# Reading a minibinder's interface with a DUF3870 protein

The starting design was a 63-residue helical minibinder, set against a DUF3870 domain-containing protein from Bacillota. The target sequence shown may be just one domain of that protein.

Target: MFADNTIYIVGNAKSQQNNPITHHYGQFFIGFVVERETGRIVACGSSATVPTTAEFIGSLFAGKSMQDEFELMRQHVEARYFGSSQKAILVAYKDAQKKFFRIMNGMPLDLND

Starting binder: SMTPAERRDEVELLNGWRNFRLRVALREAKRAAGGDEGEARRRYEAAARIINAQTRRLLRKVQ

In silico complex, binder last:
């Protein structure tokens, strides 16, 4: 299904809350299928449980890249996503960017993230 | 305001972003120049100036 020049990167957004009620739902992540050479996002899916929410989050990254300036992505998400996971989406994207650049630079990566 | 650890993470991200974009720019400059080393260097240097300027601007915001 995905071309041989793609890789899969999971961006994580860990909850900072120590509230026991939210610990099972405090982790948010987005899986990105990206092209090696450009960082273009071919597909993505998130841990959001509501199907419409998951679909909309995916659409925020349509046509986007790991090469995009983070501040512009922040503005894009903040203009269109008005939910409690807004910051988590951005943290997950930034985490994926860091992992992508570490991979492309041959640097070690902790896969338990 | 950022913690020191958060600042270090942001700097790493911006430098990684810069380094990746410079590699892409070099590959593209060589392809476009068709084997002409002088033309490849000129193309790369022009792209690198833009990438480095963007990176400096963003790094100033991190302090």

The binder's first helix made most of the contacts. It lay against a helical stretch of the target, from Lys94 to Asn105, and reached the loops carrying target Glu37 and Thr38 and target Gln67 and Glu69. Binder Leu13, Trp17 and Phe20 gathered around target Phe101, with salt bridges and hydrogen bonds on either side. The second helix met target Glu69 through Arg57 and Leu58.

All structures and binding outcomes here were computed, and none was measured. Each variant carried one mutation and was compared with the parent sequence, meaning the best design up to that point.

## The polar rim

The modeled complex suggested that changing binder Glu10 to Leu loosened binding relative to the parent sequence. Glu10, early in the first helix, had formed a salt bridge with target Lys94. Leucine has no charge to offer a lysine, and the variant could not be placed reliably on the target.

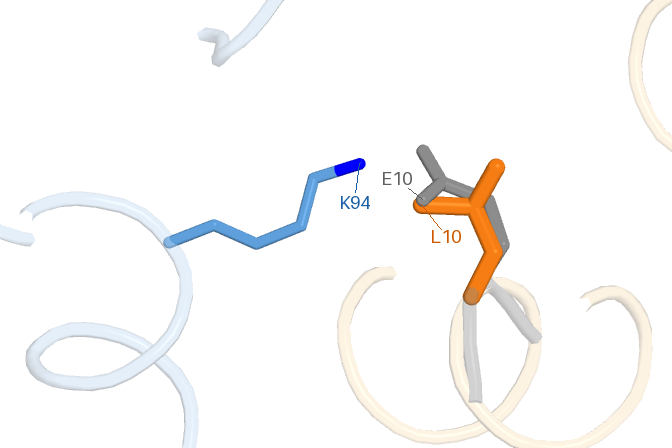
Glu10 to Leu, laid onto the parent's pose near target Lys94, with the old side chain gray, the new one orange and the target blue. Throughout, dashed lines are the polar contacts of just the one model drawn; only those that persist from model to model count as bonds in the text.

In this binder, Arg27 to Leu was predicted to leave binding about the same. Farther along the first helix, Arg27 had rested against target Glu37 and hydrogen-bonded to its backbone. Leucine made no lasting contact, so that attachment to the loop appeared dispensable.

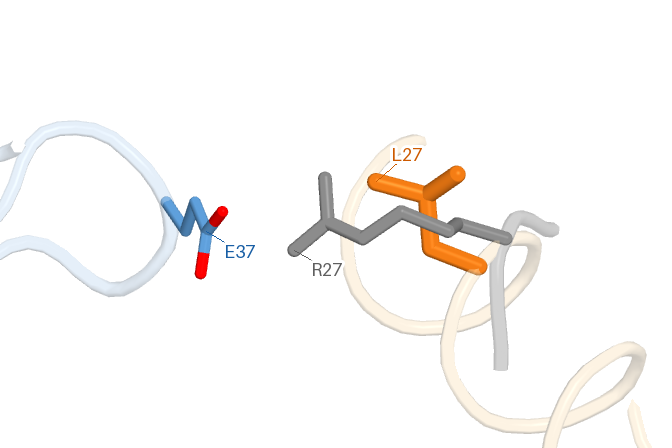
Arg27 to Leu beside target Glu37.

The Arg57 to Lys variant showed reduced predicted binding. Arg57 had reached from the second helix to form a salt bridge with target Glu69, and with lysine the binder's position became uncertain. Since the charge was preserved, arginine's longer reach or broader hydrogen-bonding tip may have mattered.

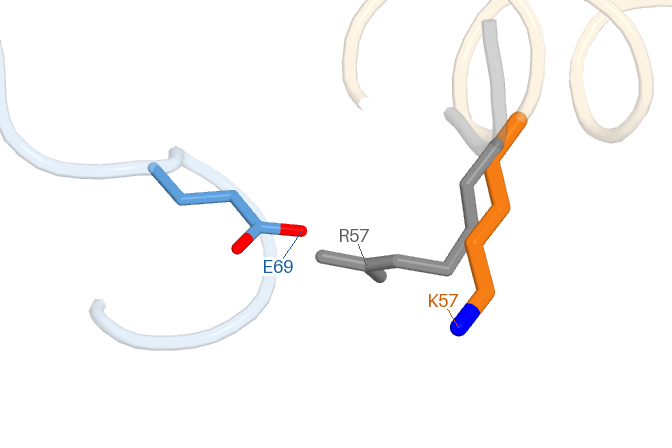
Arg57 to Lys beside target Glu69.

Modeling suggested that Arg21 to Val weakened binding. Arg21, on the first helix, had lain against target Gln67, and its replacement left no dependable model of the complex. Valine is short and branched near the backbone, so it may have been a poor stand-in for a long, flexible side chain.

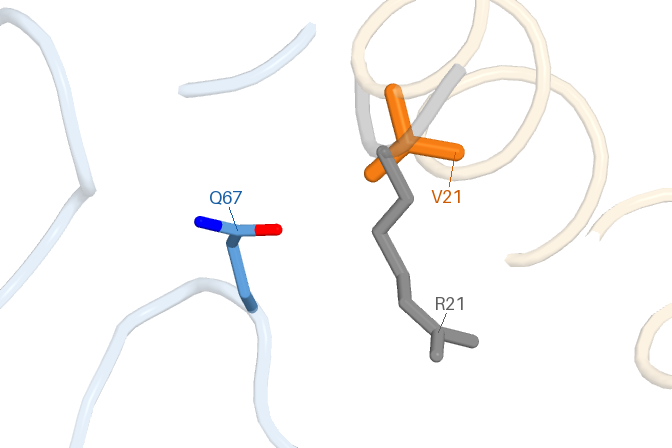
Arg21 to Val beside target Gln67.

Changing Glu12 to Leu was also predicted to reduce binding. This first-helix glutamate had paired with target Arg102, and the leucine variant found no convincing placement. As at position 10, removing an acid opposite a basic target residue was the likely cost.

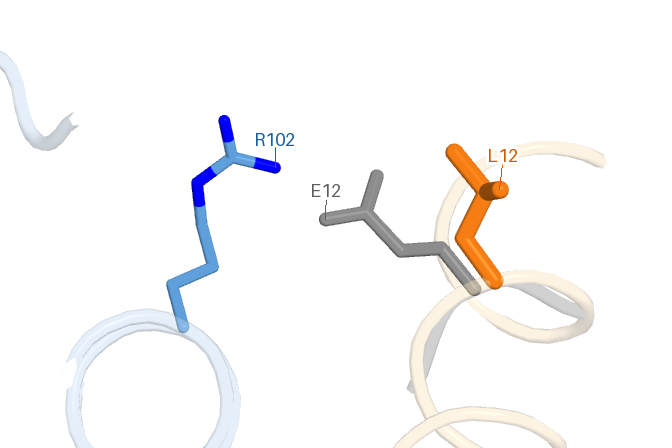
Glu12 to Leu, laid onto the parent's pose near target Arg102.

## The middle of the first helix

The Gly16 to Leu variant showed essentially unchanged predicted binding. Glycine had only grazed target Phe101 and Asn105. Leucine nestled against target Lys98, Phe101, Arg102 and Met107, and its backbone hydrogen-bonded to Asn105. Binder Glu6 also gained a salt bridge with target Lys87, while binder Glu12 gained packing and a salt bridge with target Lys98.

On the loop side, however, binder Trp17 stopped packing against target Gln67, Phe20 left target Thr38, and Arg27 lost its hydrogen bond to target Glu37. The added bulk seemed to trade one set of contacts for another.

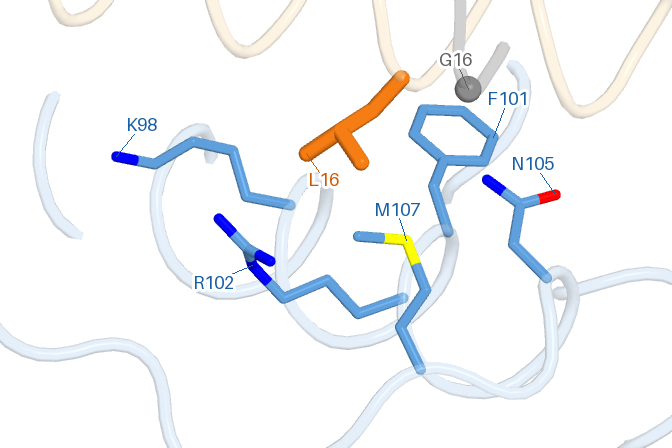
Gly16 to Leu among target Lys98, Phe101, Arg102, Asn105 and Met107.

The model suggested that Arg21 to Leu loosened binding. No trustworthy pose emerged to show what replaced arginine's contact with target Gln67. Leucine is longer than valine and better suited to a helix, which hinted that this position needed still more reach or a polar tip.

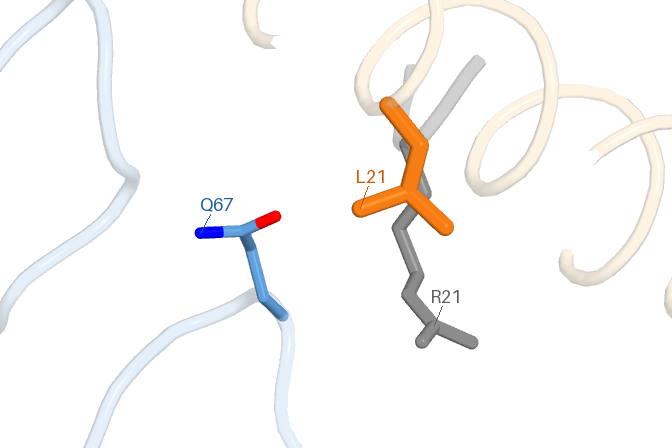
Arg21 to Leu beside target Gln67.

In this binder, Trp17 to Phe reduced predicted binding. Tryptophan had packed against target Gln67, Glu69 and Phe101 and hydrogen-bonded to the Gln67 backbone. Phenylalanine is aromatic too, but lacks tryptophan's ring NH. The loss of that donor was a plausible cause, though the variant's pose was too uncertain to confirm it.

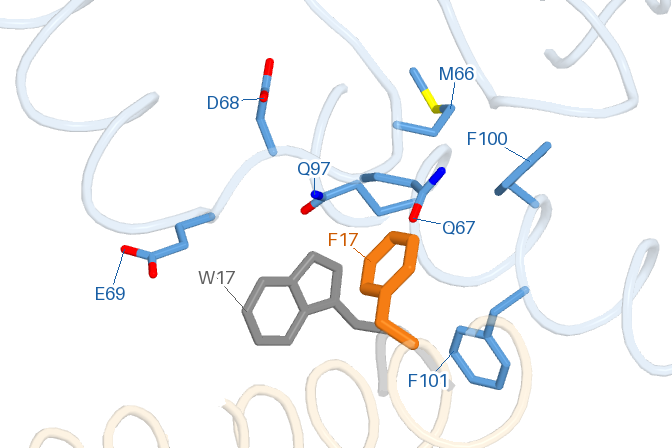
Trp17 to Phe near target Gln67, Glu69 and Phe101.

## Opposite target Lys94 and Glu69

The Glu10 to Trp variant showed weaker predicted binding. An aromatic ring can sometimes lie against a lysine, but here the salt bridge with target Lys94 was given up and no reliable arrangement took its place.

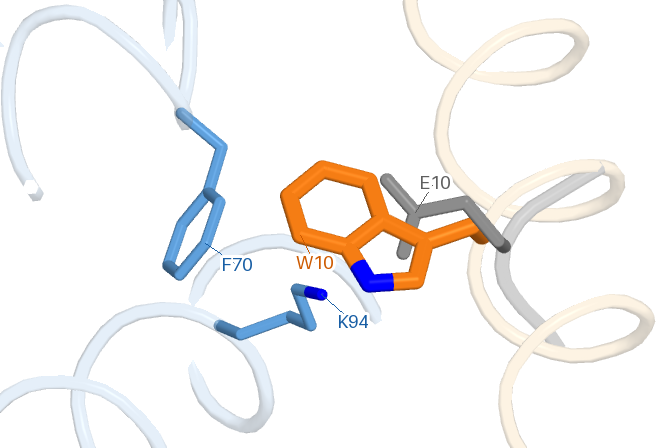
Glu10 to Trp, laid onto the parent's pose near target Phe70 and Lys94.

The calculations suggested that Leu58 to Asp loosened binding. Leu58, on the second helix, had leaned against target Glu69, whereas the aspartate variant had no well-defined pose. Swapping a nonpolar contact for a negative charge beside a glutamate probably introduced repulsion.

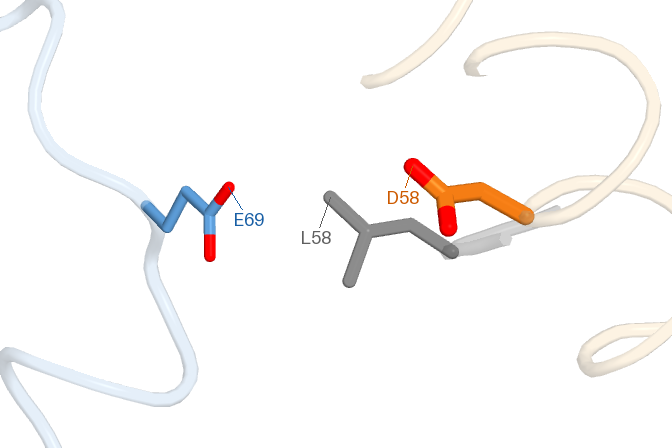
Leu58 to Asp beside target Glu69.

Changing Glu10 to Ala was predicted to reduce binding as well, again without a credible placement. Alanine is small and favors helices, so crowding was an unlikely explanation. Alanine, leucine and tryptophan all lacked the negative charge that paired with target Lys94, making that the simplest common cause.

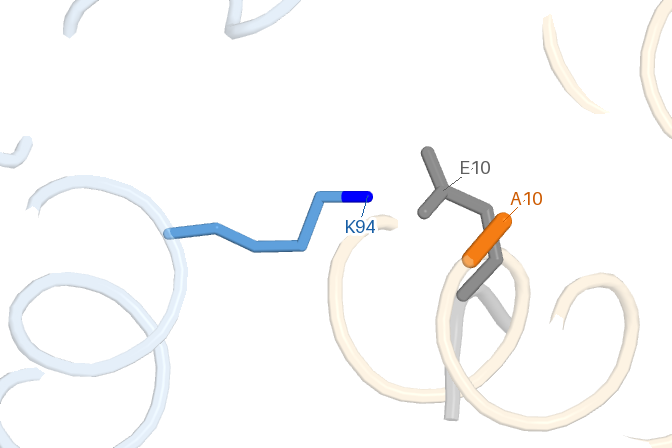
Glu10 to Ala beside target Lys94.

## The face of the target helix and the binder's second helix

The Leu13 to Phe variant showed greatly improved predicted binding. Leucine had sat against target Lys94, Gln97, Lys98 and Phe101, and phenylalanine touched the very same residues. The gain therefore probably came from a better fit, with a flat ring covering the nonpolar stems of the lysines and meeting the ring of Phe101. This variant became the parent sequence.

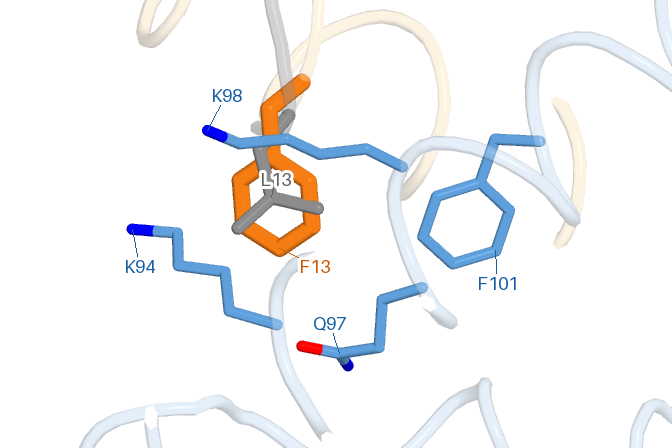
Leu13 to Phe among target Lys94, Gln97, Lys98 and Phe101.

The modeled complex suggested that Ala53 to Arg, compared with this new parent, made little difference to binding. Neither residue at this second-helix position kept in touch with the target, so the added charge had no evident partner there.

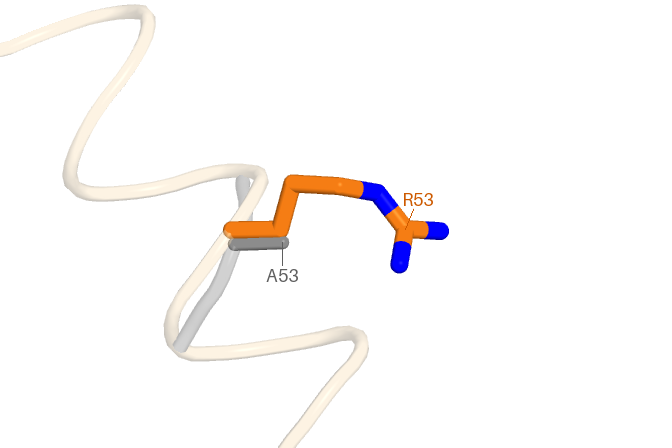
Ala53 to Arg, with no target residue close enough to be drawn.

In this binder, Phe13 to Trp sharply reduced predicted binding. Phenylalanine's seat against target Lys94, Gln97, Lys98 and Phe101 gave way to an uncertain pose. The site seemed to have a size limit: leucine fitted, phenylalanine fitted better, and tryptophan's fused rings were probably too large or the wrong shape.

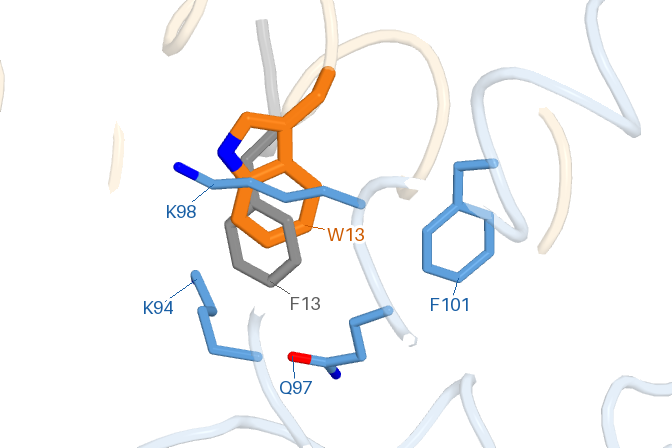
Phe13 to Trp among target Lys94, Gln97, Lys98 and Phe101.

## Around the target's Gln67 loop

The Trp17 to Glu variant showed much weaker predicted binding. Glutamate kept the contact with target Phe101 but lost tryptophan's packing against Gln67 and Glu69 and its hydrogen bond to the Gln67 backbone. Binder Leu58 also came away from Glu69. A carboxylate cannot donate that bond, and was probably unwelcome near acidic target Asp68 and Glu69.

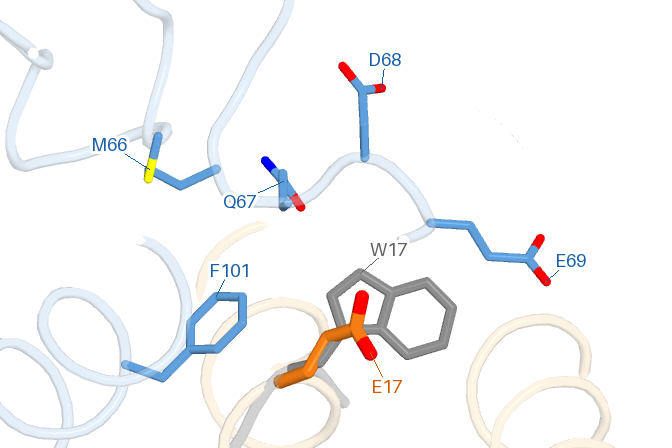
Trp17 to Glu near target Gln67, Asp68, Glu69 and Phe101.

Modeling suggested that Trp17 to Phe, this time in the parent carrying Phe13, greatly loosened binding. The ring still packed against target Gln67, Glu69 and Phe101, and even reached Asp68. But the hydrogen bond to the Gln67 backbone was gone, as was binder Leu58's contact with Glu69. Packing alone did not appear to satisfy this position.

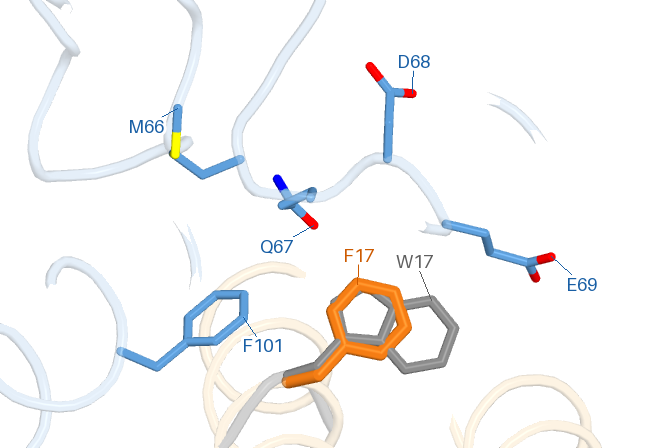
Trp17 to Phe near target Gln67, Asp68, Glu69 and Phe101.

Changing Val24 to Tyr reduced predicted binding. In the parent, this first-helix valine touched target Gln67. Tyrosine kept that contact and extended to target Thr38, but the salt bridge between binder Arg57 and target Glu69 disappeared. The larger ring may have shifted the binder against the loops.

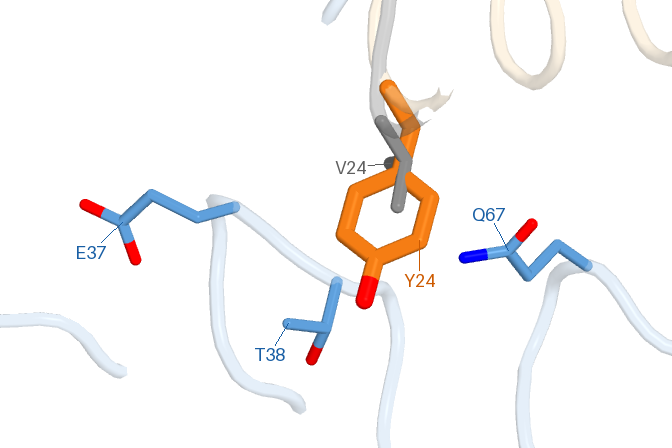
Val24 to Tyr near target Glu37, Thr38 and Gln67.

The Arg21 to Thr variant showed reduced predicted binding. Threonine still touched target Gln67 and added a hydrogen bond to it, while binder Phe20 gained contact with target Glu37. However, binder Trp17 lost its packing against target Glu69, and Arg23 lost its hydrogen bond to target Asn105. With valine, leucine and threonine all falling short, arginine's length or charge seemed to be what counted.

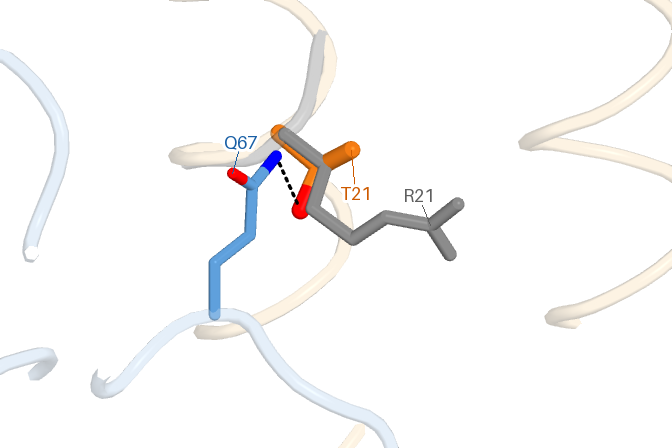
Arg21 to Thr beside target Gln67.

The modeled complex suggested that Trp17 to Arg tightened binding. Arginine no longer packed against target Gln67, but it kept the hydrogen bond to that residue's backbone and the contacts with Glu69 and Phe101. The backbone of binder Gly16 also gained a hydrogen bond to target Asn105.

Like tryptophan, and unlike phenylalanine or glutamate, arginine has a side chain that donates hydrogen bonds. Its positive charge may also have suited the acidic loop, although no salt bridge was seen from it. The mutation was kept.

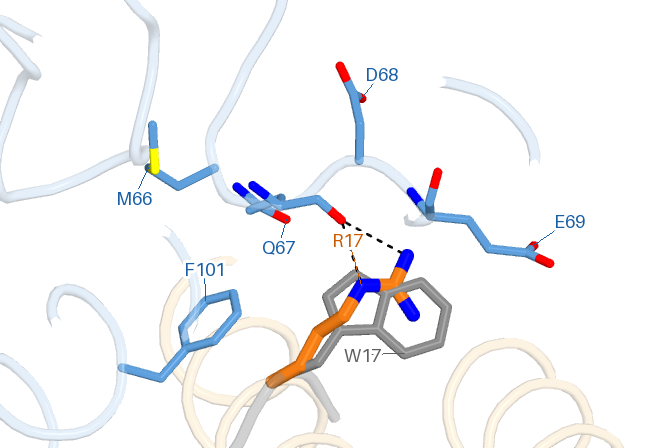
Trp17 to Arg near target Gln67, Asp68, Glu69 and Phe101.

## What this target wants from a binder

The best design combined Leu13 to Phe with Trp17 to Arg. Its interface was modeled with confidence, and it was predicted to bind far better than the starting design.

Final binder: SMTPAERRDEVEFLNGRRNFRLRVALREAKRAAGGDEGEARRRYEAAARIINAQTRRLLRKVQ

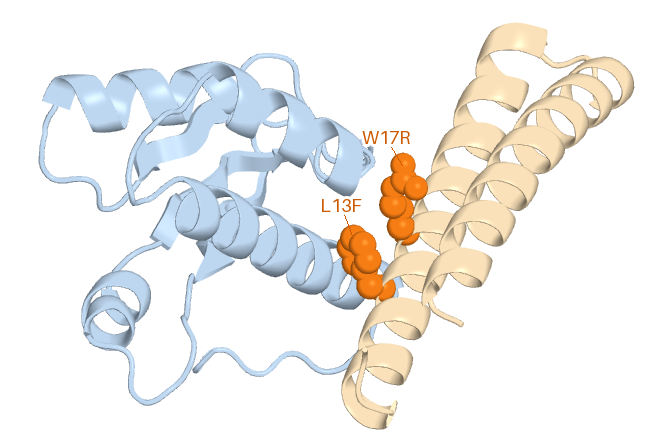
The final complex, with the target pale blue, the binder pale orange and the side chains at positions 13 and 17 as orange spheres.

The predictions favored an interface built around target Phe101. Binder position 13 did best with phenylalanine, while position 17 called for a long side chain able to donate a hydrogen bond to the target's Gln67 backbone, preferably arginine. Binder Phe20 lay between the target's helix and loops, and Arg23 hydrogen-bonded to target Met104 and Asn105, but neither was varied.

Around that center, the predictions favored acids at binder positions 10 and 12, facing target Lys94 and Arg102. The untested Asp9 made a similar pairing with target Lys98. They also favored keeping Arg21 and the small Val24 near target Gln67, and the nonpolar Leu58 against target Glu69. Arginine was preferred to lysine at position 57, although its salt bridge was not seen in the final model. Positions 16, 27 and 53 tolerated the replacements tried, without clear gain.

The models argued against stripping the acids from the rim, shortening Arg21, putting negative charge near target Glu69, or giving up the donor at position 17. They also disfavored rings as bulky as tryptophan at position 13 or tyrosine at position 24. Extra contacts did not by themselves improve predicted binding, and the largest gain came from a side chain that seemed to fit its existing neighbors better.